The starting design was a 92-residue minibinder directed against RNA polymerase subunit sigma-70 from Megasphaera, and it lay across a largely helical, arginine-rich face of the target. All structures and binding effects described here were predicted computationally, and none was measured.

Target sequence: MTAKEFLNQIRRQEKLLRAVERERDQIRADMLNLKGAKLNERVTGTKQSDLSDAYIRLETYEERVNDEWDRLIGLREQGKKLIATVEDADQQTILYDRYINCMSWEEIAVGMHYSWRHTLRVHGAALQNLKDVI

Starting binder sequence: SDDDDDLIEVIVFSGENDNDYESVTVPEPSDGGAEAFVEAILRRFSGSSGSFSFFSDDINDEEEPLLAKAFREFGYELTPTEPNFYKVEPLQ

Predicted complex (target, then binder):
Amino acid sequence: MTAKEFLNQIRRQEKLLRAVERERDQIRADMLNLKGAKLNERVTGTKQSDLSDAYIRLETYEERVNDEWDRLIGLREQGKKLIATVEDADQQTILYDRYINCMSWEEIAVGMHYSWRHTLRVHGAALQNLKDVI
Amino acid sequence: SDDDDDLIEVIVFSGENDNDYESVTVPEPSDGGAEAFVEAILRRFSGSSGSFSFFSDDINDEEEPLLAKAFREFGYELTPTEPNFYKVEPLQ
């Protein structure tokens, strides 16, 4: 696996985690709506069953969120070690911001006070200073 | 969403000035999407000069030859210039 492929794996794992978190948050919101309806209206046995199903789904997704976090943390720890092999501070900062902090190129360029093109060229130089890994 | 998962960010440079860029989203080239990628980018950037460069860190090694082939079918050559940078030029 190339260094570029590994670092992009970190970005993909964060996107996956955020998607799973959004679904978990939707389940929480649905559960709060069911509880609100129960408090404000007479609730049938059907609504009681719906709330029970929501609790089961929530527990499942909380466990999955934790598993995806553990995977992301592991990838980030490997990524930090790889990035630390780069001696140039600006190169290391760009790699860290892109792959650990998952920042957009615009955010990185603004934070570094660089043009977009200079930011991307420093990033390319940083990748060349990372040899194939793993 | 499925539609958002099929798009990637590309940064296009049509001039030589470091500040002459445009960030666009285009179809992901994987899974037979190379032609859609090429159509989207050429529709916007094949203007008067016919040549441009672009950057993407979302194009992998397996996708690059598929994109090069699709660009050739549309009458353009794709040339990697620097890591994650590509030059697009009209064929002769």
């Amino acid at each position: 696996m190339t260094a570029k492929e590994f670092l992009n794996q970190i970005r993909r794992q964060e996107k996956l985690l955020r998607a799973v978190e959004r679904e978990r948050d939707q389940i929480r919101a649905d559960m709060l709506n069911l509880k609100g309806a129960k408090l404000n209206e007479r609730v049938t046995g059907t609504k009681q069953s719906d709330l029970s199903d929501a609790y089961i789904r929530l527990e499942t997704y909380e466990e999955r969120v934790n598993d995806e976090w553990d995977r992301l943390i592991g990838l980030r720890e490997q990524g930090k070690k790889l990035i630390a092999t780069v001696e140039d501070a600006d190169q290391q900062t760009i790699l860290y911001d892109r792959y650990i902090n998952c920042m957009s190129w615009e955010e990185i360029a603004v934070g570094m006070h660089y043009s977009w093109r200079h930011t991307l060229r420093v990033h390319g130089a940083a990748l060349q200073n990372l040899k194939d890994v793993i | 969403s499925d539609d958002d998962d099929d798009l990637i960010e590309v940064i296009v440079f049509s001039g030589e000035n470091d500040n002459d860029y445009e960030s666009v989203t285009v179809p992901e080239p994987s899974d037979g999407g190379a032609e859609a990628f090429v159509e989207a980018i050429l529709r916007r950037f094949s203007g008067s000069s016919g040549s441009f460069s672009f950057f993407s860190d979302d194009i992998n090694d397996e996708e690059e030859p598929l994109l090069a082939k699709a660009f050739r079918e549309f009458g353009y050559e794709l040339t990697p210039t620097e890591p994650n940078f590509y030059k697009v030029e009209p064929l002769q």

Binder strand residues Ile11, Phe13, Tyr21, Phe55 and Phe85 covered a patch formed by target Trp105, Trp116, Arg117 and Leu120. In a binder loop, Asp57 formed salt bridges with target Arg11 and Arg98, Asp58 paired with Arg11, and Ile59 made a backbone hydrogen bond to Lys4. Each mutant was built on and compared with the best design so far, termed the reference. Mutated positions always belong to the binder.

Swapping in Asp61→Lys was predicted to give a weaker binder. Asp61, in the third helix, had only grazed target Thr2, yet the mutant could not be placed reliably on the target. So marginal a contact did not explain the result, although added positive charge may be unwelcome against this basic surface.

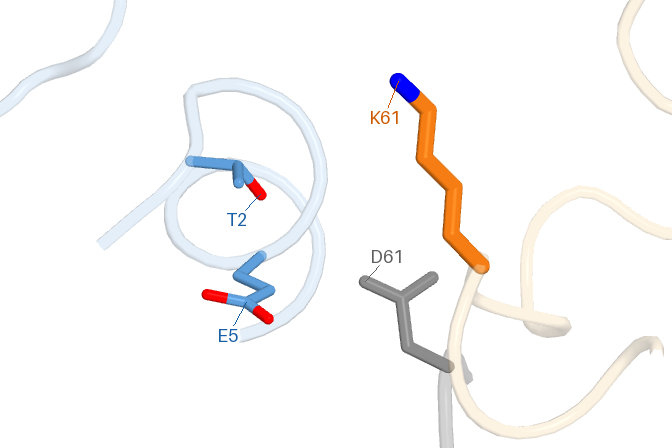
Asp61→Lys beside target Thr2 and Glu5, with the old side chain in gray, the new one in orange and target residues in blue. The close-ups each come from a single predicted structure, whose polar contacts are dashed; some don't hold up in repeat predictions, and the text doesn't count them.

Asp57→Tyr + Asp58→Met underperformed the reference in the calculations, and no dependable binding mode emerged. Both loop carboxylates were replaced by larger, neutral side chains that could not form salt bridges with target Arg11 or Arg98. The effects of the two mutations could not be separated.

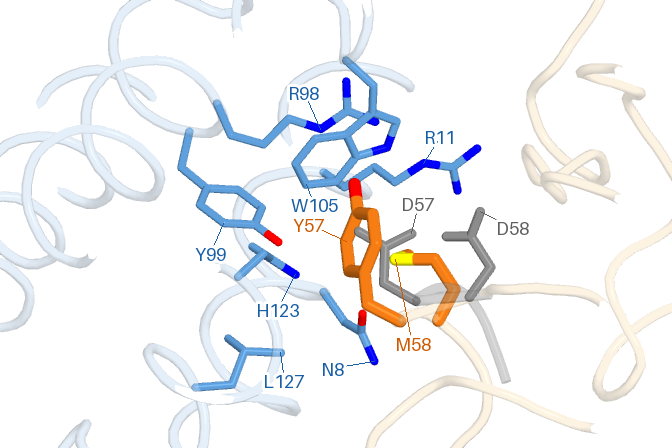
Asp57→Tyr + Asp58→Met, with target residues including Asn8, Arg11 and Arg98.

The Asp18→Gly mutant was predicted to be less able to bind, and its position on the target was uncertain. Asp18 had rested against target Ser115 and Arg117 from a loop. Glycine offered no side chain for these contacts and may also have loosened the loop.

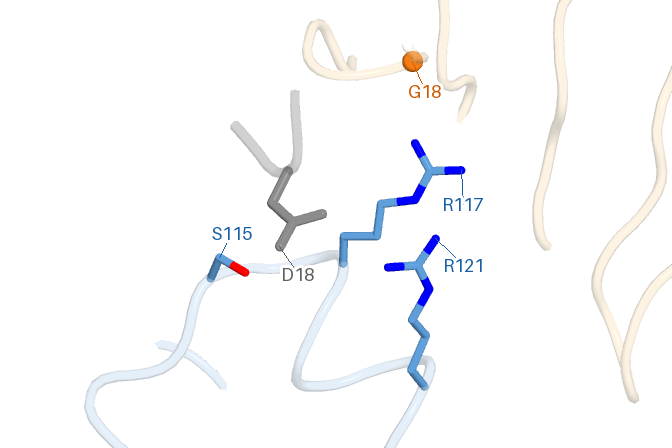
Asp18→Gly laid onto the earlier design's pose, with target Ser115, Arg117 and Arg121.

Introducing Asp57→Tyr + Asp58→Glu lowered the expected affinity and left the complex poorly defined. An acid remained at position 58, but the carboxylate that had bridged target Arg11 and Arg98 gave way to an aromatic ring. This cast suspicion on the mutation at 57 without isolating it.

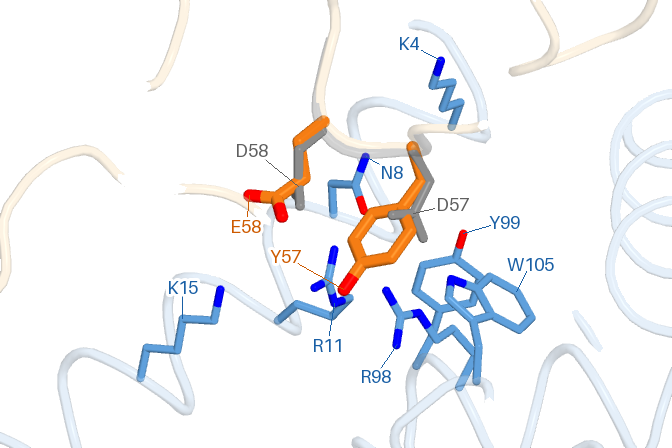
Asp57→Tyr + Asp58→Glu laid onto the earlier design's pose, with target residues including Arg11, Lys15 and Arg98.

Asp57→Asn fell short of the reference in predicted binding, with no trustworthy model of the complex. Asparagine is nearly the same size and shape as aspartate and can still form hydrogen bonds, but it is neutral. The result suggested that the charge itself mattered beside the target's arginines.

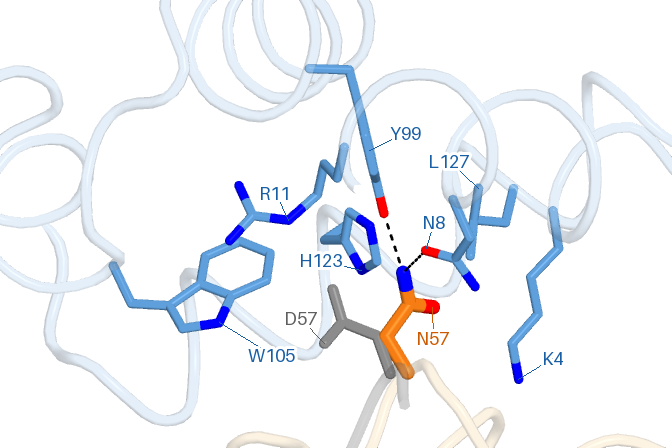
Asp57→Asn, with target residues including Asn8, Arg11 and Tyr99.

Phe13→Pro + Asp57→Trp was computed to leave the binder less able to engage the target, and no orientation could be assigned with confidence. Phe13 had lain against target Arg117 and Leu120, and proline both removes that ring and tends to disrupt a strand. Tryptophan replaced the charge at 57 with bulk. Either mutation could have been responsible.

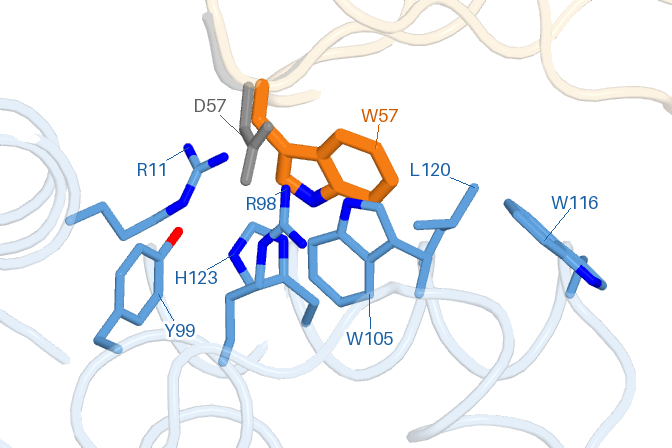
Asp57→Trp laid onto the earlier design's pose, with target residues including Arg11, Arg98 and Trp105.

Substituting Asp57→Arg gave a weaker binder in the prediction, again without a reliable placement. A long, positive side chain now occupied the position that had paired with target Arg11 and Arg98, probably turning attraction into repulsion.

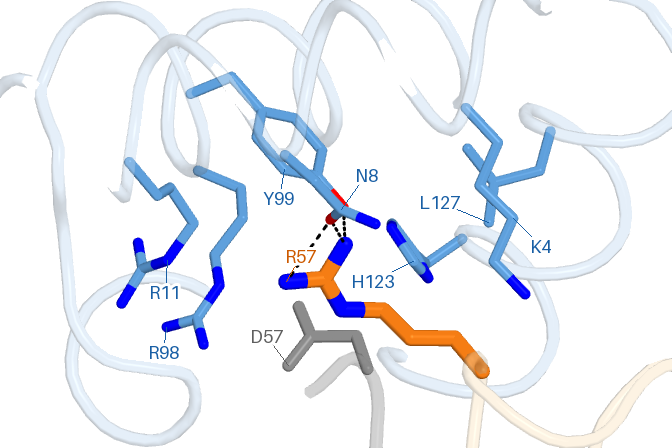
Asp57→Arg, with target residues including Arg11, Arg98 and Tyr99.

Asp58→Glu was predicted to outperform the reference. The longer acid gave up the salt bridge to target Arg11 and only brushed Asn8, so its own contacts did not explain the gain. Elsewhere, binder Glu9 acquired a salt bridge with target Arg98, while Asp57 lost Arg11 and came against His123, suggesting a favorable resettling of the interface. The result also implicated Tyr57 in the earlier Asp57→Tyr + Asp58→Glu mutant. Glu58 was carried forward.

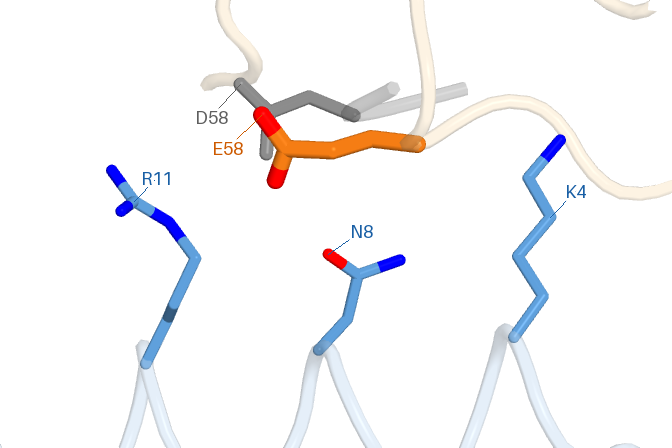
Asp58→Glu, with target Lys4, Asn8 and Arg11.

The Asp57→Gln mutant was predicted to be far less able to bind, and no convincing complex was obtained. In the new reference, Asp57 had paired with target Arg98, hydrogen-bonded to Tyr99 and, through a backbone bond, to Asn8, and touched Trp105 and His123. Like asparagine, glutamine was polar but uncharged, consistent with a need for a carboxylate in this enclosed site.

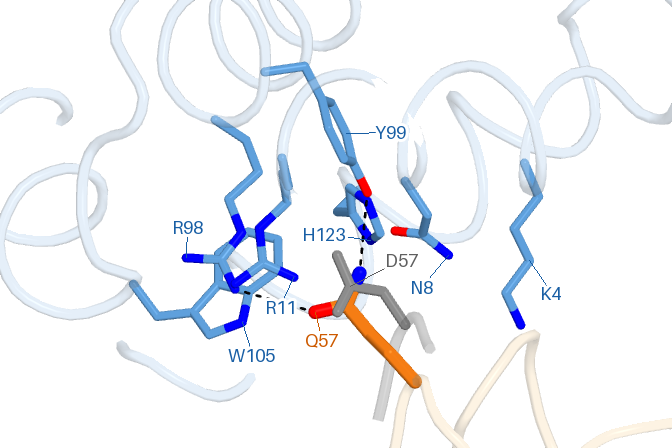
Asp57→Gln, with target residues including Arg98, Tyr99, Trp105 and His123.

Swapping in Asp5→Leu + Ser23→Gln yielded a stronger predicted binder. Neither original residue had made a persistent target contact. Leu5, in the first helix, settled against target Leu16 and Lys15, whose long carbon chain can also serve as a nonpolar surface. Gln23 reached from the second strand to target Trp116, and binder Glu82 gained a salt bridge with Arg117. The enlarged interface plausibly explained the gain, but neither mutation could be credited alone, and both entered the reference.

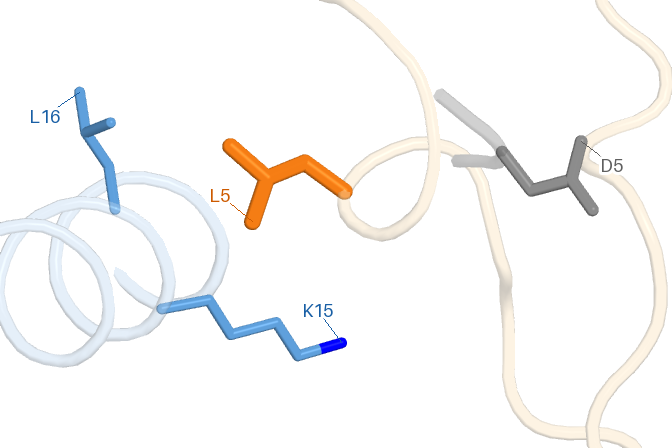
Asp5→Leu with the old binder laid onto the new pose, beside target Lys15 and Leu16.

Ile59→Gln performed far below the reference in the modelling, and its binding mode was unresolved. The loop residue Ile59 had made a backbone hydrogen bond to target Lys4, which glutamine could in principle also make, so the contact did not account for the loss. The branched, nonpolar side chain may have helped to hold the loop in shape.

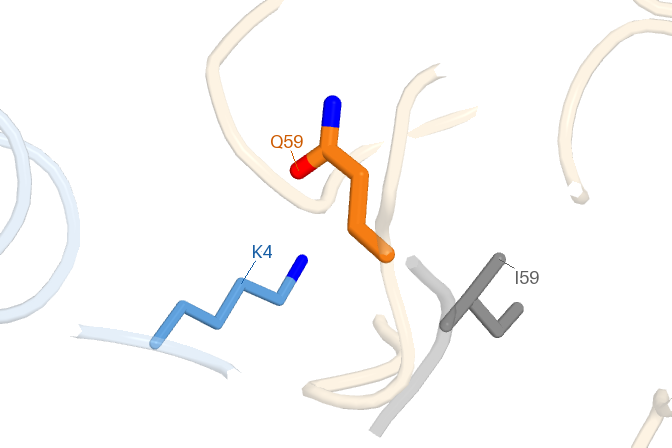
Ile59→Gln laid onto the earlier design's pose, with target Lys4.

Tyr21→Gln was expected to leave the binder better able to bind. Tyrosine and glutamine both lay against target Trp116, so a ring appeared unnecessary at this strand position. Binder Asp4 gained a salt bridge with target Arg22, whereas the Asp57 contact with His123 and the Glu82 bridge to Arg117 were lost. These mixed changes gave no clear reason for the improvement. The mutant became the reference.

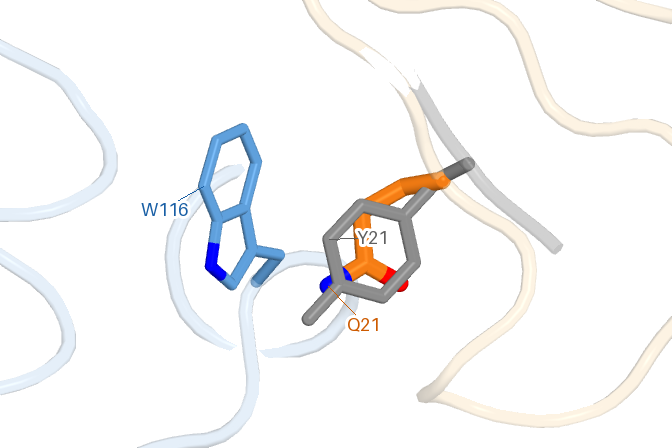
Tyr21→Gln, with target Trp116.

Introducing Glu58→Lys produced a far weaker binder by prediction. In the reference, Glu58 had by then formed a salt bridge with target Lys15. Lys58 touched Asn8 but brought positive charge close to Arg11, Lys15 and Arg98. Binder Asp4 also lost target Arg22, and Leu5 lost Leu16, suggesting that repulsion at the loop disturbed the first helix's contacts as well.

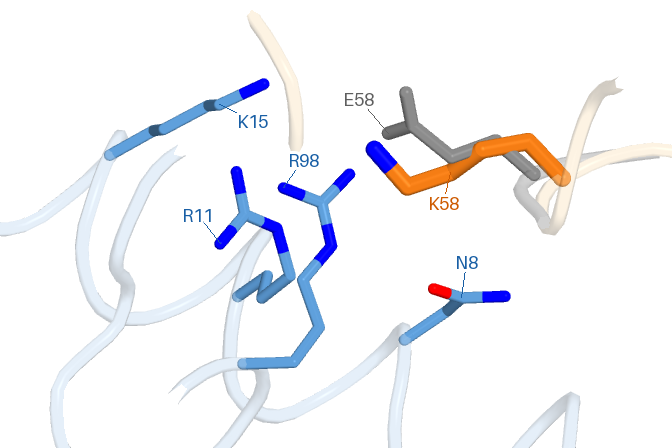
Glu58→Lys, with target Asn8, Arg11, Lys15 and Arg98.

Ile11→Val + Phe55→Tyr surpassed the reference in computed binding. The smaller Val11 kept target Trp116 and Leu120 but no longer reached Trp105. Tyr55 preserved the ring's contacts with Trp105 and Leu120, came against Gly124, and added hydrogen bonds to His123 and the Gly124 backbone. Binder Asp57 exchanged its Trp105 contact for His123, and Glu58 lost its bridge to Lys15. The new hydroxyl was an attractive explanation, since it satisfied polar groups at the edge of a nonpolar patch, but it was not tested alone. Both mutations were retained.

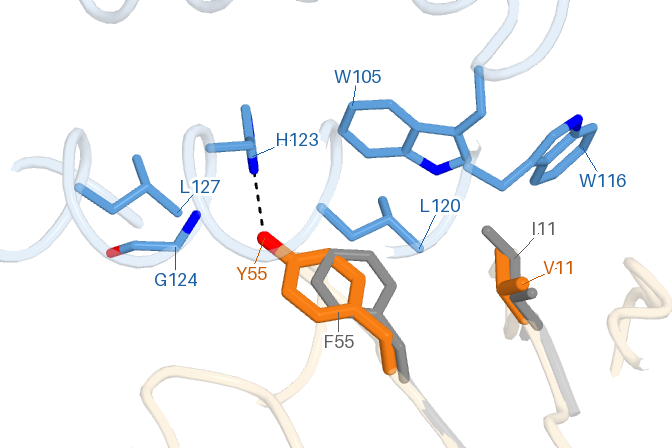
Ile11→Val + Phe55→Tyr, with target residues including Trp105, Leu120, His123 and Gly124.

The Gly15→Ala + Tyr86→Phe mutant was predicted to be about as able to bind as the reference. Loop residue Gly15 had only skimmed target Arg117 in the reference, and alanine made no lasting contact. Strand position 86 engaged the target with neither ring. The mutations were not kept.

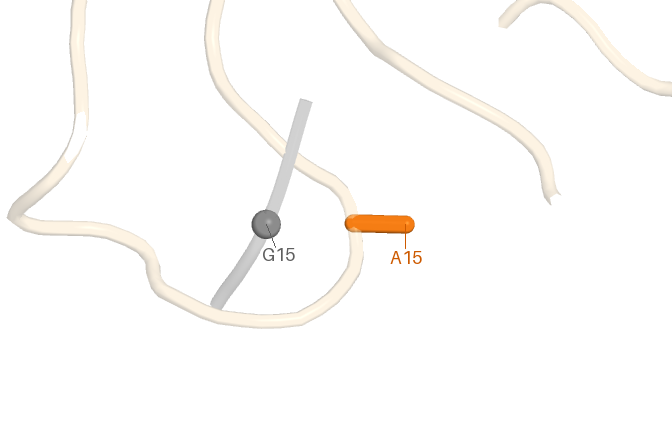
Gly15→Ala, with no target residue near enough to be drawn.

Swapping in Ser1→Gly left the predicted affinity essentially unchanged. Neither residue at the binder's N terminus held a contact with the target, so the lost hydroxyl presumably had little to contribute. The reference stood.

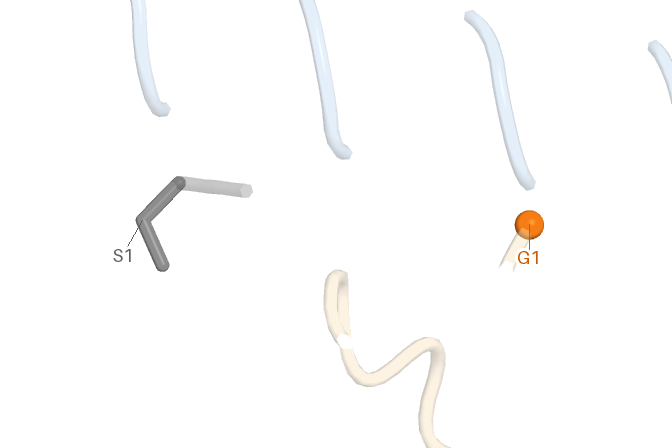
Ser1→Gly with the old binder laid onto the new pose, where no target residue is near enough to be drawn.

Glu62→His performed much like the reference in the calculations. Glu62, in the third helix, had sat close to the like-charged target Glu5, which histidine only lightly touched. Binder Glu58 also gained salt bridges with target Arg11 and Lys15. These apparently favorable changes brought no net benefit, for reasons the contacts did not reveal, and Glu62 was kept.

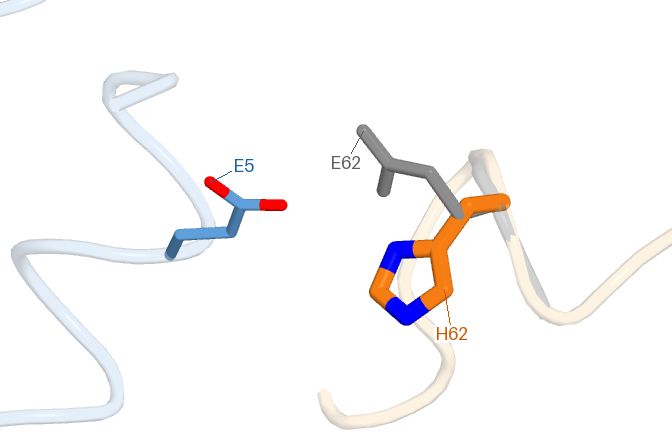
Glu62→His, with target Glu5.

Glu39→Ala was expected to leave the binder about equally able to bind. This position in the second helix had no persistent target contact before or after, suggesting that its charge was dispensable away from the interface. The mutation was not adopted.

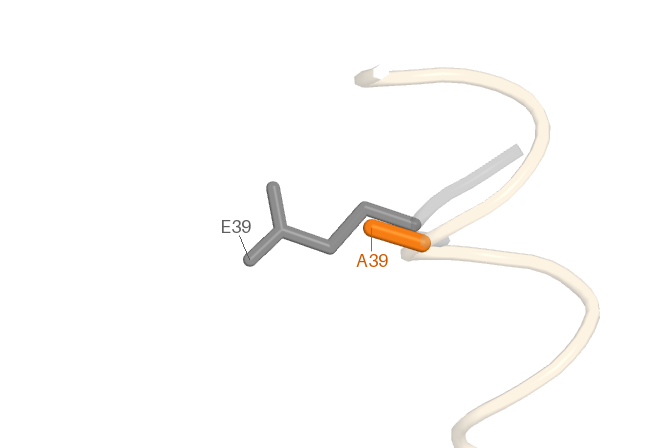
Glu39→Ala, with no target residue near enough to be drawn.

The best design overall carried Asp5→Leu + Ile11→Val + Tyr21→Gln + Ser23→Gln + Phe55→Tyr + Asp58→Glu. It was predicted to bind far better than the starting design, and its interface was modelled with confidence.

Final binder sequence: SDDDLDLIEVVVFSGENDNDQEQVTVPEPSDGGAEAFVEAILRRFSGSSGSFSFYSDEINDEEEPLLAKAFREFGYELTPTEPNFYKVEPLQ

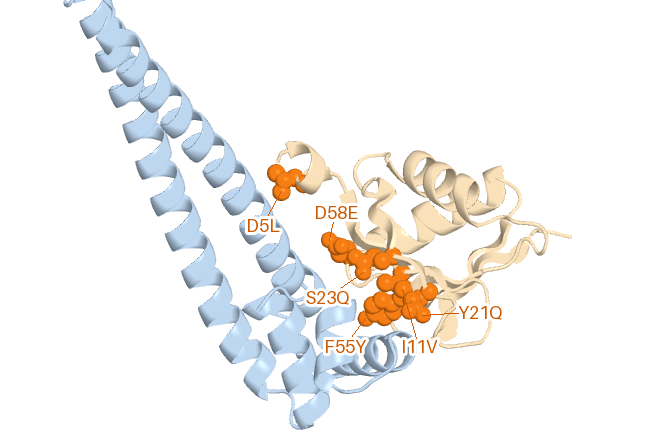
The final complex, with the target in pale blue, the binder in pale orange and side chains that differ from the start as orange spheres.

Taken together, the predictions favored a binder that covered the target's nonpolar patch and met the surrounding basic residues with acids. Binder Val11, Phe13, Tyr55 and Phe85 gathered around target Leu120, with Tyr55 also reaching Trp105 and hydrogen-bonding to His123 and the Gly124 backbone. Glutamines at binder positions 21 and 23 lay against target Trp116, and Leu5 extended the interface to Lys15 and Leu16. Of these, Leu5, Val11, Gln23 and Tyr55 were supported only as members of paired mutations.

The clearest preference was for aspartate at binder position 57, facing target Arg98 and Tyr99, where every replacement lowered predicted binding. Position 58 favored glutamate, although its own salt bridges came and went. In the final model, binder Asp4 also paired with target Arg22, Glu9 with Arg11 and Arg98, Asp20 with Arg117, and Glu82 with Arg121.

The predictions favored keeping Asp18 and Ile59, and were indifferent to the substitutions tried at positions 1, 15, 39, 62 and 86. Above all, they argued against neutralizing Asp57 or placing positive charge at binder positions 57, 58 or 61.